# A nanobody meets a loop tyrosine

Let's begin with a tyrosine. It sits on a loop just past a pair of glycines, offering a ring to pack against and a hydroxyl for hydrogen bonding, amid helices rich in charged side chains. It belongs to our target, a DUF2551 domain-containing protein from Archaeoglobi.

The target: MREVVERLKAYLARDRTGLRRELLLIFLQGGKYSSSEIHDLLKSKGYDVNQKGVSAMIGIIGSRLGIIKSEGGDKRKYYLKKEYVELVREIVEANL

The starting nanobody: EVQLVESGGGLVQAGGSLRLSCVASGITIENILMAWYRQPPGNERDWVATIIKTVIVYADSVKGRFTVSRDNAKNTLYLQMNSLEPEDTATYYCWDDKNRIWGQGTLVTVSS

Modelled complex:
Amino acid sequence: MREVVERLKAYLARDRTGLRRELLLIFLQGGKYSSSEIHDLLKSKGYDVNQKGVSAMIGIIGSRLGIIKSEGGDKRKYYLKKEYVELVREIVEANL
Amino acid sequence: EVQLVESGGGLVQAGGSLRLSCVASGITIENILMAWYRQPPGNERDWVATIIKTVIVYADSVKGRFTVSRDNAKNTLYLQMNSLEPEDTATYYCWDDKNRIWGQGTLVTVSS
């Protein structure tokens, strides 16, 4: 828990455009989204990001922060691990 | 002041249909992320669907049965619920992601 807090704070501290924060806000909604759906959601919110950039961010959040799960076959869907939802919410809101 | 008012809930038999409305005031919903959630009695709130502009994403449990739409002229978000099952019984809420507010909810009860 402490290690995740420090990594998440560091991840957000380098967020110059607000893109990392917005991605976490999308996950905080509780939906399960594919990487292409996340890309569409971010583009619709006005962020200039390509599919490779979205996939890279999801990879970091999964492997470095360990706060998301994936499920599904052809259309892999991503969502926050239930045990991290409140922690992520607190840290994201503190960095607003 | 931004407000969301859900309506259209009620008692319906399994297999039936209902259309929920979420009327927004104080904000234009056309280009913001909106969502539907539901809270079954005695359970946590569950995500149902997300909409922003033309992008709509559904929870697997409702895909093919529920349809989200938006009427920009009326500033209203809709949830068309078809083939209702007892497991769909819940209080339904709309969510304004920009202001991070909920409506008061509308109760849907599906009887067998």

Every structure and every effect on binding here comes from computation, not experiment. Numbering is sequential along each chain, with no antibody scheme.

At the start, that tyrosine, target Tyr33, meets binder Trp47 from the framework and Thr50 and Val57 from CDR2. Other CDR2 residues lie along the target helix from Asp40 to Lys45. In CDR3, binder Asp97 and Arg100 form salt bridges with target Lys45 and Glu93, respectively. Each mutant is built from, and compared with, the best design so far: the working design.

## Mutant 1

Swap in Leu33→Tyr, Val55→Ala and Val57→Met, and the nanobody ends up a far weaker predicted binder. Beforehand, binder Leu33 rests against target Gln29 and Lys45, Val55 against Asp40, and Val57 against Tyr33 and Glu37. Afterward, the nanobody cannot be placed with confidence. Crowding or lost packing could be responsible, but we cannot separate the mutations.

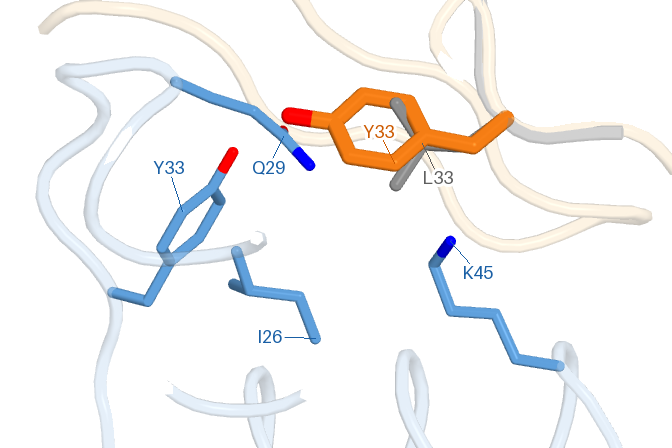
Binder Leu33→Tyr is laid onto the earlier pose, with the old side chain gray, the new one orange, and target Ile26, Gln29, Tyr33 and Lys45 blue. Dashes in these pictures mark polar contacts in a single prediction; the description keeps to bonds found in a majority of the models.

## Mutant 2

We try Leu33→Glu with Val57→Arg, and modelled binding drops sharply. On paper the charges look complementary, since binder Leu33 touches target Lys45 and binder Val57 touches target Glu37. Yet no reliable pose emerges. Perhaps stripping water from a charged group costs more here than a salt bridge repays.

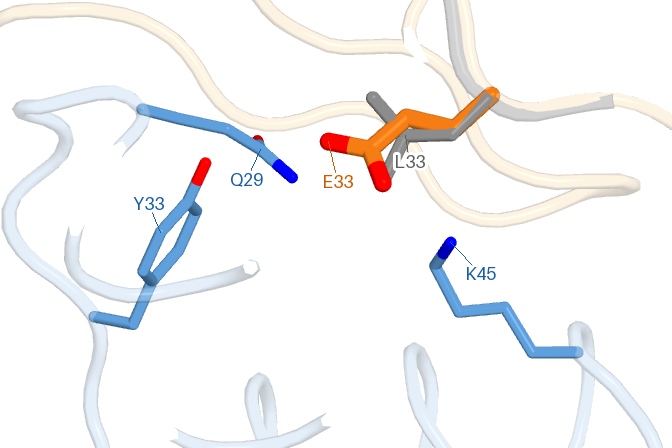
Leu33→Glu is laid onto the earlier pose beside target Gln29, Tyr33 and Lys45.

## Mutant 3

Our calculations indicate that Asp97→Gln is roughly neutral toward complex formation. The binder's aspartate makes a salt bridge with target Lys45 but also sits near negatively charged Glu22. Uncharged glutamine hydrogen-bonds to Lys45 instead, so the lost attraction and the relieved repulsion may cancel. We stay with the starting design.

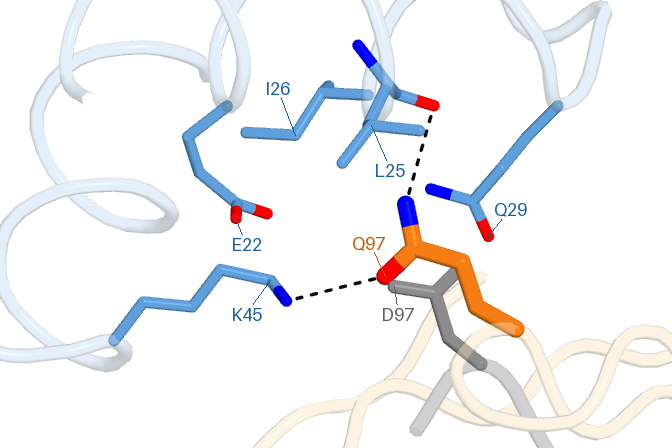
Asp97→Gln appears with target Glu22, Leu25, Ile26, Gln29 and Lys45.

## Mutant 4

A quick look at Asn31→Asp, Val55→Thr and Asp97→Gln: together they seem to help predicted binding. Threonine is shaped like valine but carries a hydroxyl, and binder Thr55 keeps the contact with target Asp40, adds Leu41 and hydrogen-bonds to Ser44. Binder Gln97 hydrogen-bonds to target Lys45 and the Leu25 backbone, while Asp31 finds no lasting partner.

Since Gln97 alone is neutral, Thr55 is a tempting explanation, though it is not isolated. All three mutations enter the working design.

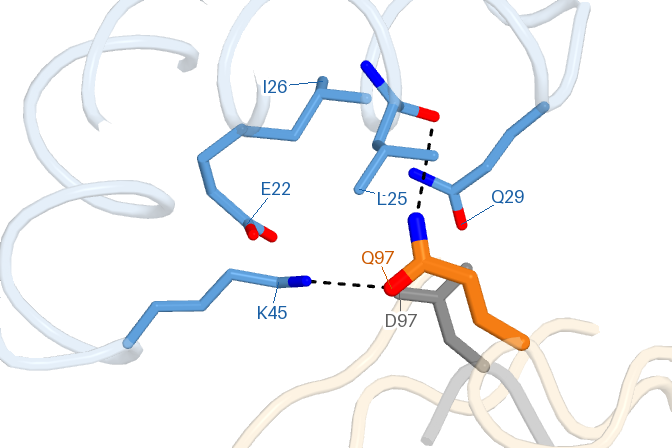
Asp97→Gln is shown in this mutant with target Glu22, Leu25, Ile26, Gln29 and Lys45.

## Mutant 5

In the mutant carrying Thr50→Arg and Ile52→Leu, the binder's predicted hold is far weaker. Binder Thr50 normally hydrogen-bonds to target Tyr33, and Ile52 lies against Ser44 and Lys45. Arginine may be too long for that spot, or leucine's different branching may fit poorly. Without a trustworthy pose, we cannot tell.

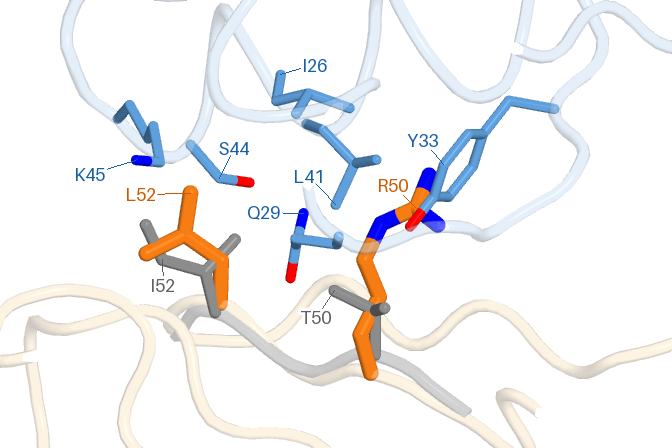
Thr50→Arg and Ile52→Leu are laid onto the earlier pose with target Ile26, Gln29, Tyr33, Leu41, Ser44 and Lys45.

## Mutant 6

Swap in Thr55→Val and Gln97→Asp, and we get a much weaker binder in the calculation. These reversions remove the hydroxyl that bonds to target Ser44 and the amide that reaches the Leu25 backbone, suggesting that the pair matters. Curiously, this mutant has no dependable pose although it differs from the start only by binder Asp31. The contacts don't explain that.

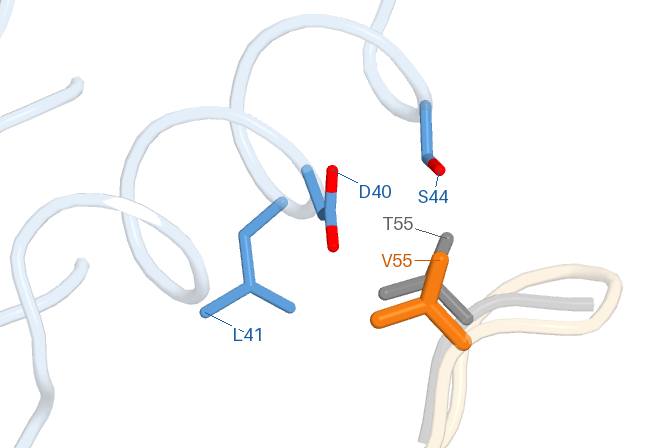
Thr55→Val appears beside target Asp40, Leu41 and Ser44.

## Mutant 7

We try Ile52→Lys, Thr55→Asn and Val57→Arg, and binding falls steeply, according to the model. The original binder residues are all compact and branched, and together they cover target Tyr33 and the helix from Glu37 to Lys45. Their replacements yield no convincing complex. Despite the nearby acidic groups, this surface may need close packing more than opposite charge.

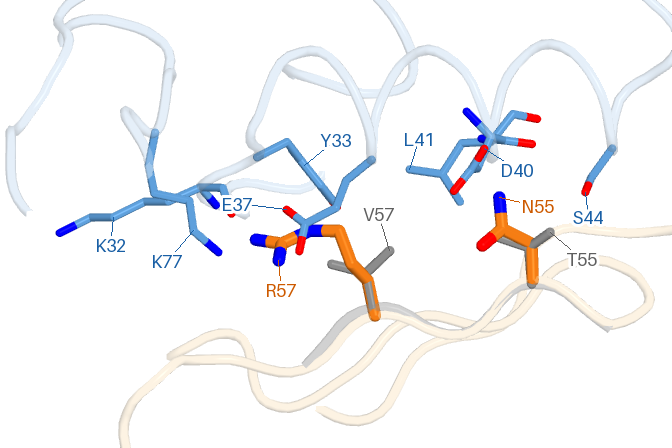
Val57→Arg and Thr55→Asn are laid onto the earlier pose with target Lys32, Tyr33, Glu37, Asp40, Leu41, Ser44 and Lys77.

## Mutant 8

The calculations indicate that Ala35→Gly, Ile52→Val and Val57→Phe strongly disfavor complex formation. In the working design, binder Ala35 grazes target Gln29, Ile52 meets Ser44 and Lys45, and Val57 nestles among Tyr33, Glu37 and Leu41. A phenyl ring might overfill that space, and glycine might loosen the nanobody, but the mutant's placement is too uncertain to say.

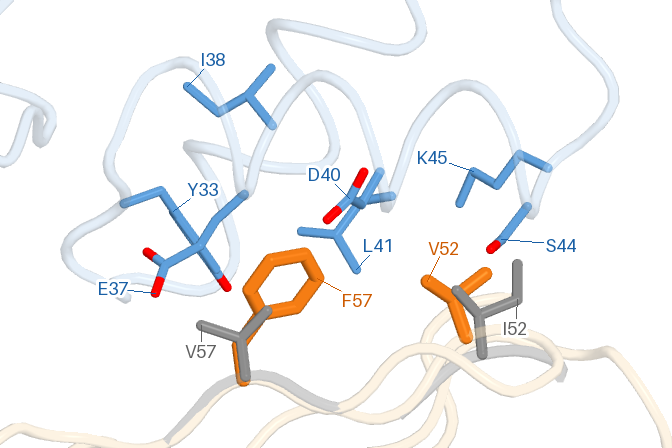
Val57→Phe and Ile52→Val are laid onto the earlier pose with target Tyr33, Glu37, Ile38, Asp40, Leu41, Ser44 and Lys45.

## Mutant 9

Now Ile52→Val on its own: it seems neutral for predicted binding. Valine is one carbon smaller, yet it still contacts target Ser44 and Lys45 and also meets Leu41, while binder Leu33 loses Lys45. This tolerance suggests that mutant 8's trouble involves its other mutations. The working design keeps isoleucine.

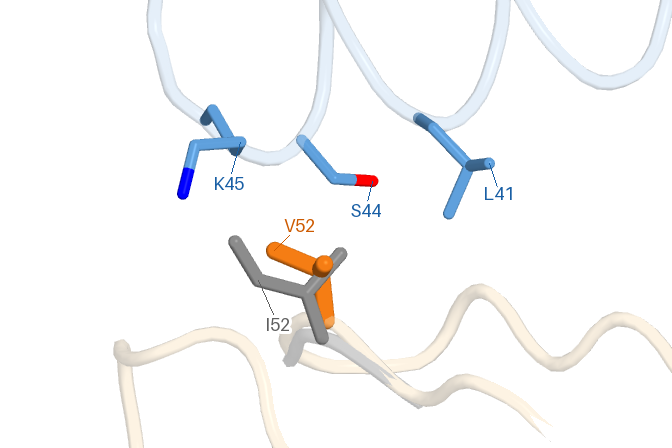
Ile52→Val appears with target Leu41, Ser44 and Lys45.

## Mutant 10

With Leu33→Gly, Thr55→Ile and Arg100→Leu, the binder's computed grip is weaker. Binder Gly33 only brushes target Gln29, where leucine packs against both Gln29 and Lys45. Ile55 still covers target Asp40 and Leu41 but cannot hydrogen-bond to Ser44. Leu100 gives up the salt bridge and merely skims target Arg89 and Glu93. Binder Lys53 and Gln97 also lose hydrogen bonds, and some new CDR2 packing apparently fails to compensate.

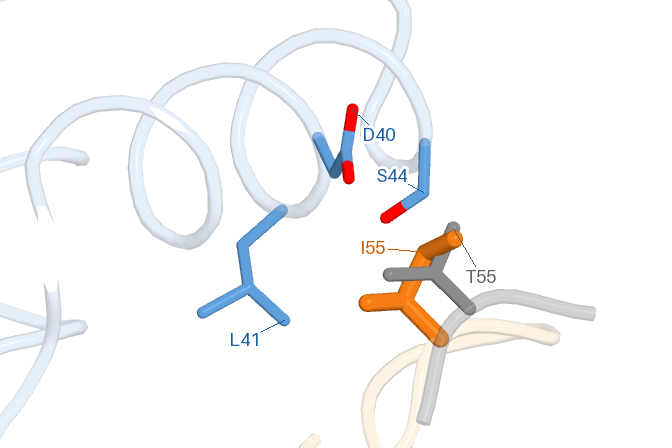
Thr55→Ile appears beside target Asp40, Leu41 and Ser44.

## Mutant 11

Put in Leu33→Thr, Thr55→Lys and Val57→Phe, and the nanobody is expected to bind more weakly. It also docks differently. Binder Lys55 leaves threonine's place by target Ser44, forming a salt bridge with Glu37 and a hydrogen bond to the Lys32 backbone, but approaching positive Lys77. Binder Phe57 lies against target Gln29, Tyr33 and Leu41, while Thr33 hardly reaches Asp40 and Ser44. Attractive new contacts need not repay the loss of the old arrangement.

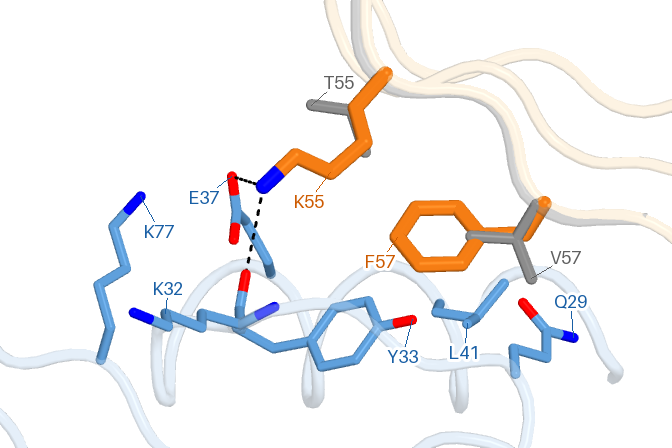
Thr55→Lys and Val57→Phe are shown with the old binder laid onto the new pose, beside target Gln29, Lys32, Tyr33, Glu37, Leu41 and Lys77.

## Mutant 12

We try Arg100→Gly, and modelled binding drops a long way. The binder's arginine both lies against target Glu93 and pairs with its charge. Glycine makes no persistent contact, and new packing between binder Trp95 and target Gln29 does not rescue it. This single mutation isolates the position. The lost Glu93 interaction is the likely cause, though glycine may also make CDR3 floppier.

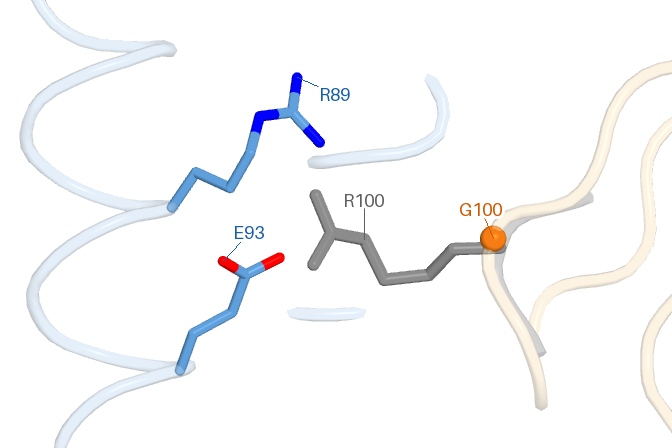
Arg100→Gly appears with target Arg89 and Glu93.

## Mutant 13

Our calculations indicate that Lys53→Leu heavily disfavors the complex. Binder Lys53 hydrogen-bonds to the backbone of target Ser44, and with leucine no credible pose remains. A flexible, positive side chain may suit this end of the helix better than a greasy one, although that bond alone hardly explains so large an effect.

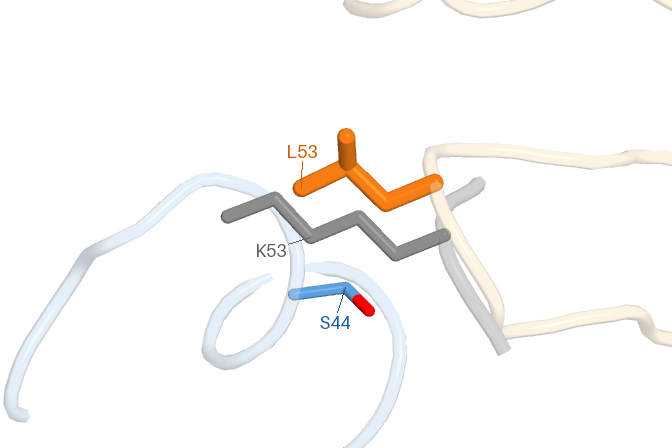
Lys53→Leu appears beside target Ser44.

## Mutant 14

A quick pass on Lys98→Arg: it seems to help binding in the model. The binder's lysine has no stable target contact, and arginine only just reaches target Glu93. Elsewhere, binder Leu33, Ala35 and Thr50 gain packing against target Ile26, Gln29 and Tyr33, respectively. Binder Lys53 and Gln97 lose their hydrogen bonds to Ser44 and Lys45, and Arg100 loses packing with Glu93.

The benefit may therefore come indirectly, from a resettling of the interface. Arg98 joins the working design.

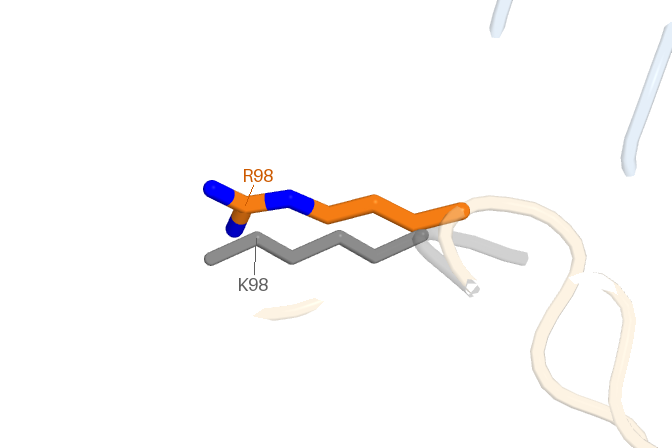
Lys98→Arg is shown with the old binder laid onto the new pose and no target residue near enough to draw.

## Mutant 15

In the mutant with Ile52→Val and Asn99→Gly, the predicted hold on the target is stronger. Binder position 52 touches target Leu41 and Lys45 both before and after, and position 99 has no steady partner either way, so contacts don't explain the gain. Valine's earlier neutrality hints that glycine eases the CDR3 backbone, but glycine is not tested alone. We carry both forward.

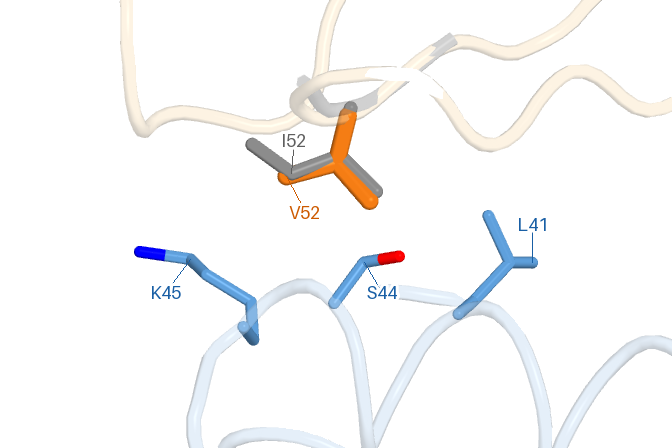
Ile52→Val is shown in this mutant with target Leu41, Ser44 and Lys45.

## Mutant 16

Swap in Ala35→Thr, Lys53→Tyr and Thr55→His, and predicted binding ends up far weaker. Beforehand, binder Ala35 lightly touches target Gln29, Lys53 rests on Ser44, and Thr55 fits against Asp40 and Leu41 while hydrogen-bonding to Ser44. Each replacement adds a branch or a ring, so crowding is plausible, but we have no reliable pose to check.

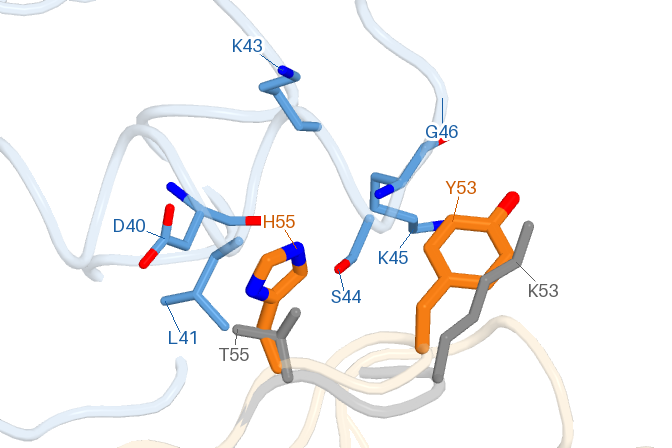
Thr55→His and Lys53→Tyr are laid onto the earlier pose with target Asp40, Leu41, Lys43, Ser44, Lys45 and Gly46.

## What this target wants

The best design overall is mutant 15, predicted to bind far better than the start, with a confidently modelled interface. It carries Asn31→Asp, Ile52→Val, Val55→Thr, Asp97→Gln, Lys98→Arg and Asn99→Gly.

Its sequence: EVQLVESGGGLVQAGGSLRLSCVASGITIEDILMAWYRQPPGNERDWVATIVKTTIVYADSVKGRFTVSRDNAKNTLYLQMNSLEPEDTATYYCWDQRGRIWGQGTLVTVSS

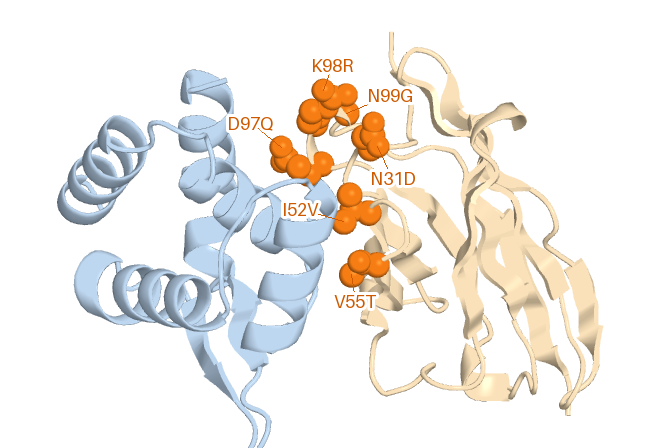
The whole final complex shows the target in pale blue and the binder in pale orange, with side chains that differ from the start as orange spheres.

So let's return to target Tyr33. The predictions favor covering it and the adjoining helix with compact CDR2 side chains: Thr50 hydrogen-bonding to the tyrosine, Val57 beside it, valine or isoleucine at 52, and Thr55 hydrogen-bonding to target Ser44. Binder Leu33 supplies nonpolar packing against target Leu25, Ile26 and Gln29. Framework Trp47, Tyr37 and Glu44 engage the target's tyrosine loop, Gln29 backbone and Lys82, respectively, though no mutant tests them.

In CDR3, the predictions favor positive Arg100 facing target Glu93, along with Arg98. Gln97, which ends up against target Leu25 and Leu28 and hydrogen-bonded to Arg89, appears in improvements only alongside other mutations, as do Asp31 and Gly99.

The clearest things to avoid are glycine at binder position 100 and leucine at 53. More tentatively, because the evidence comes from combined mutations, the predictions favor keeping Leu33 and avoiding long, charged or aromatic side chains at 50, 52, 55 and 57.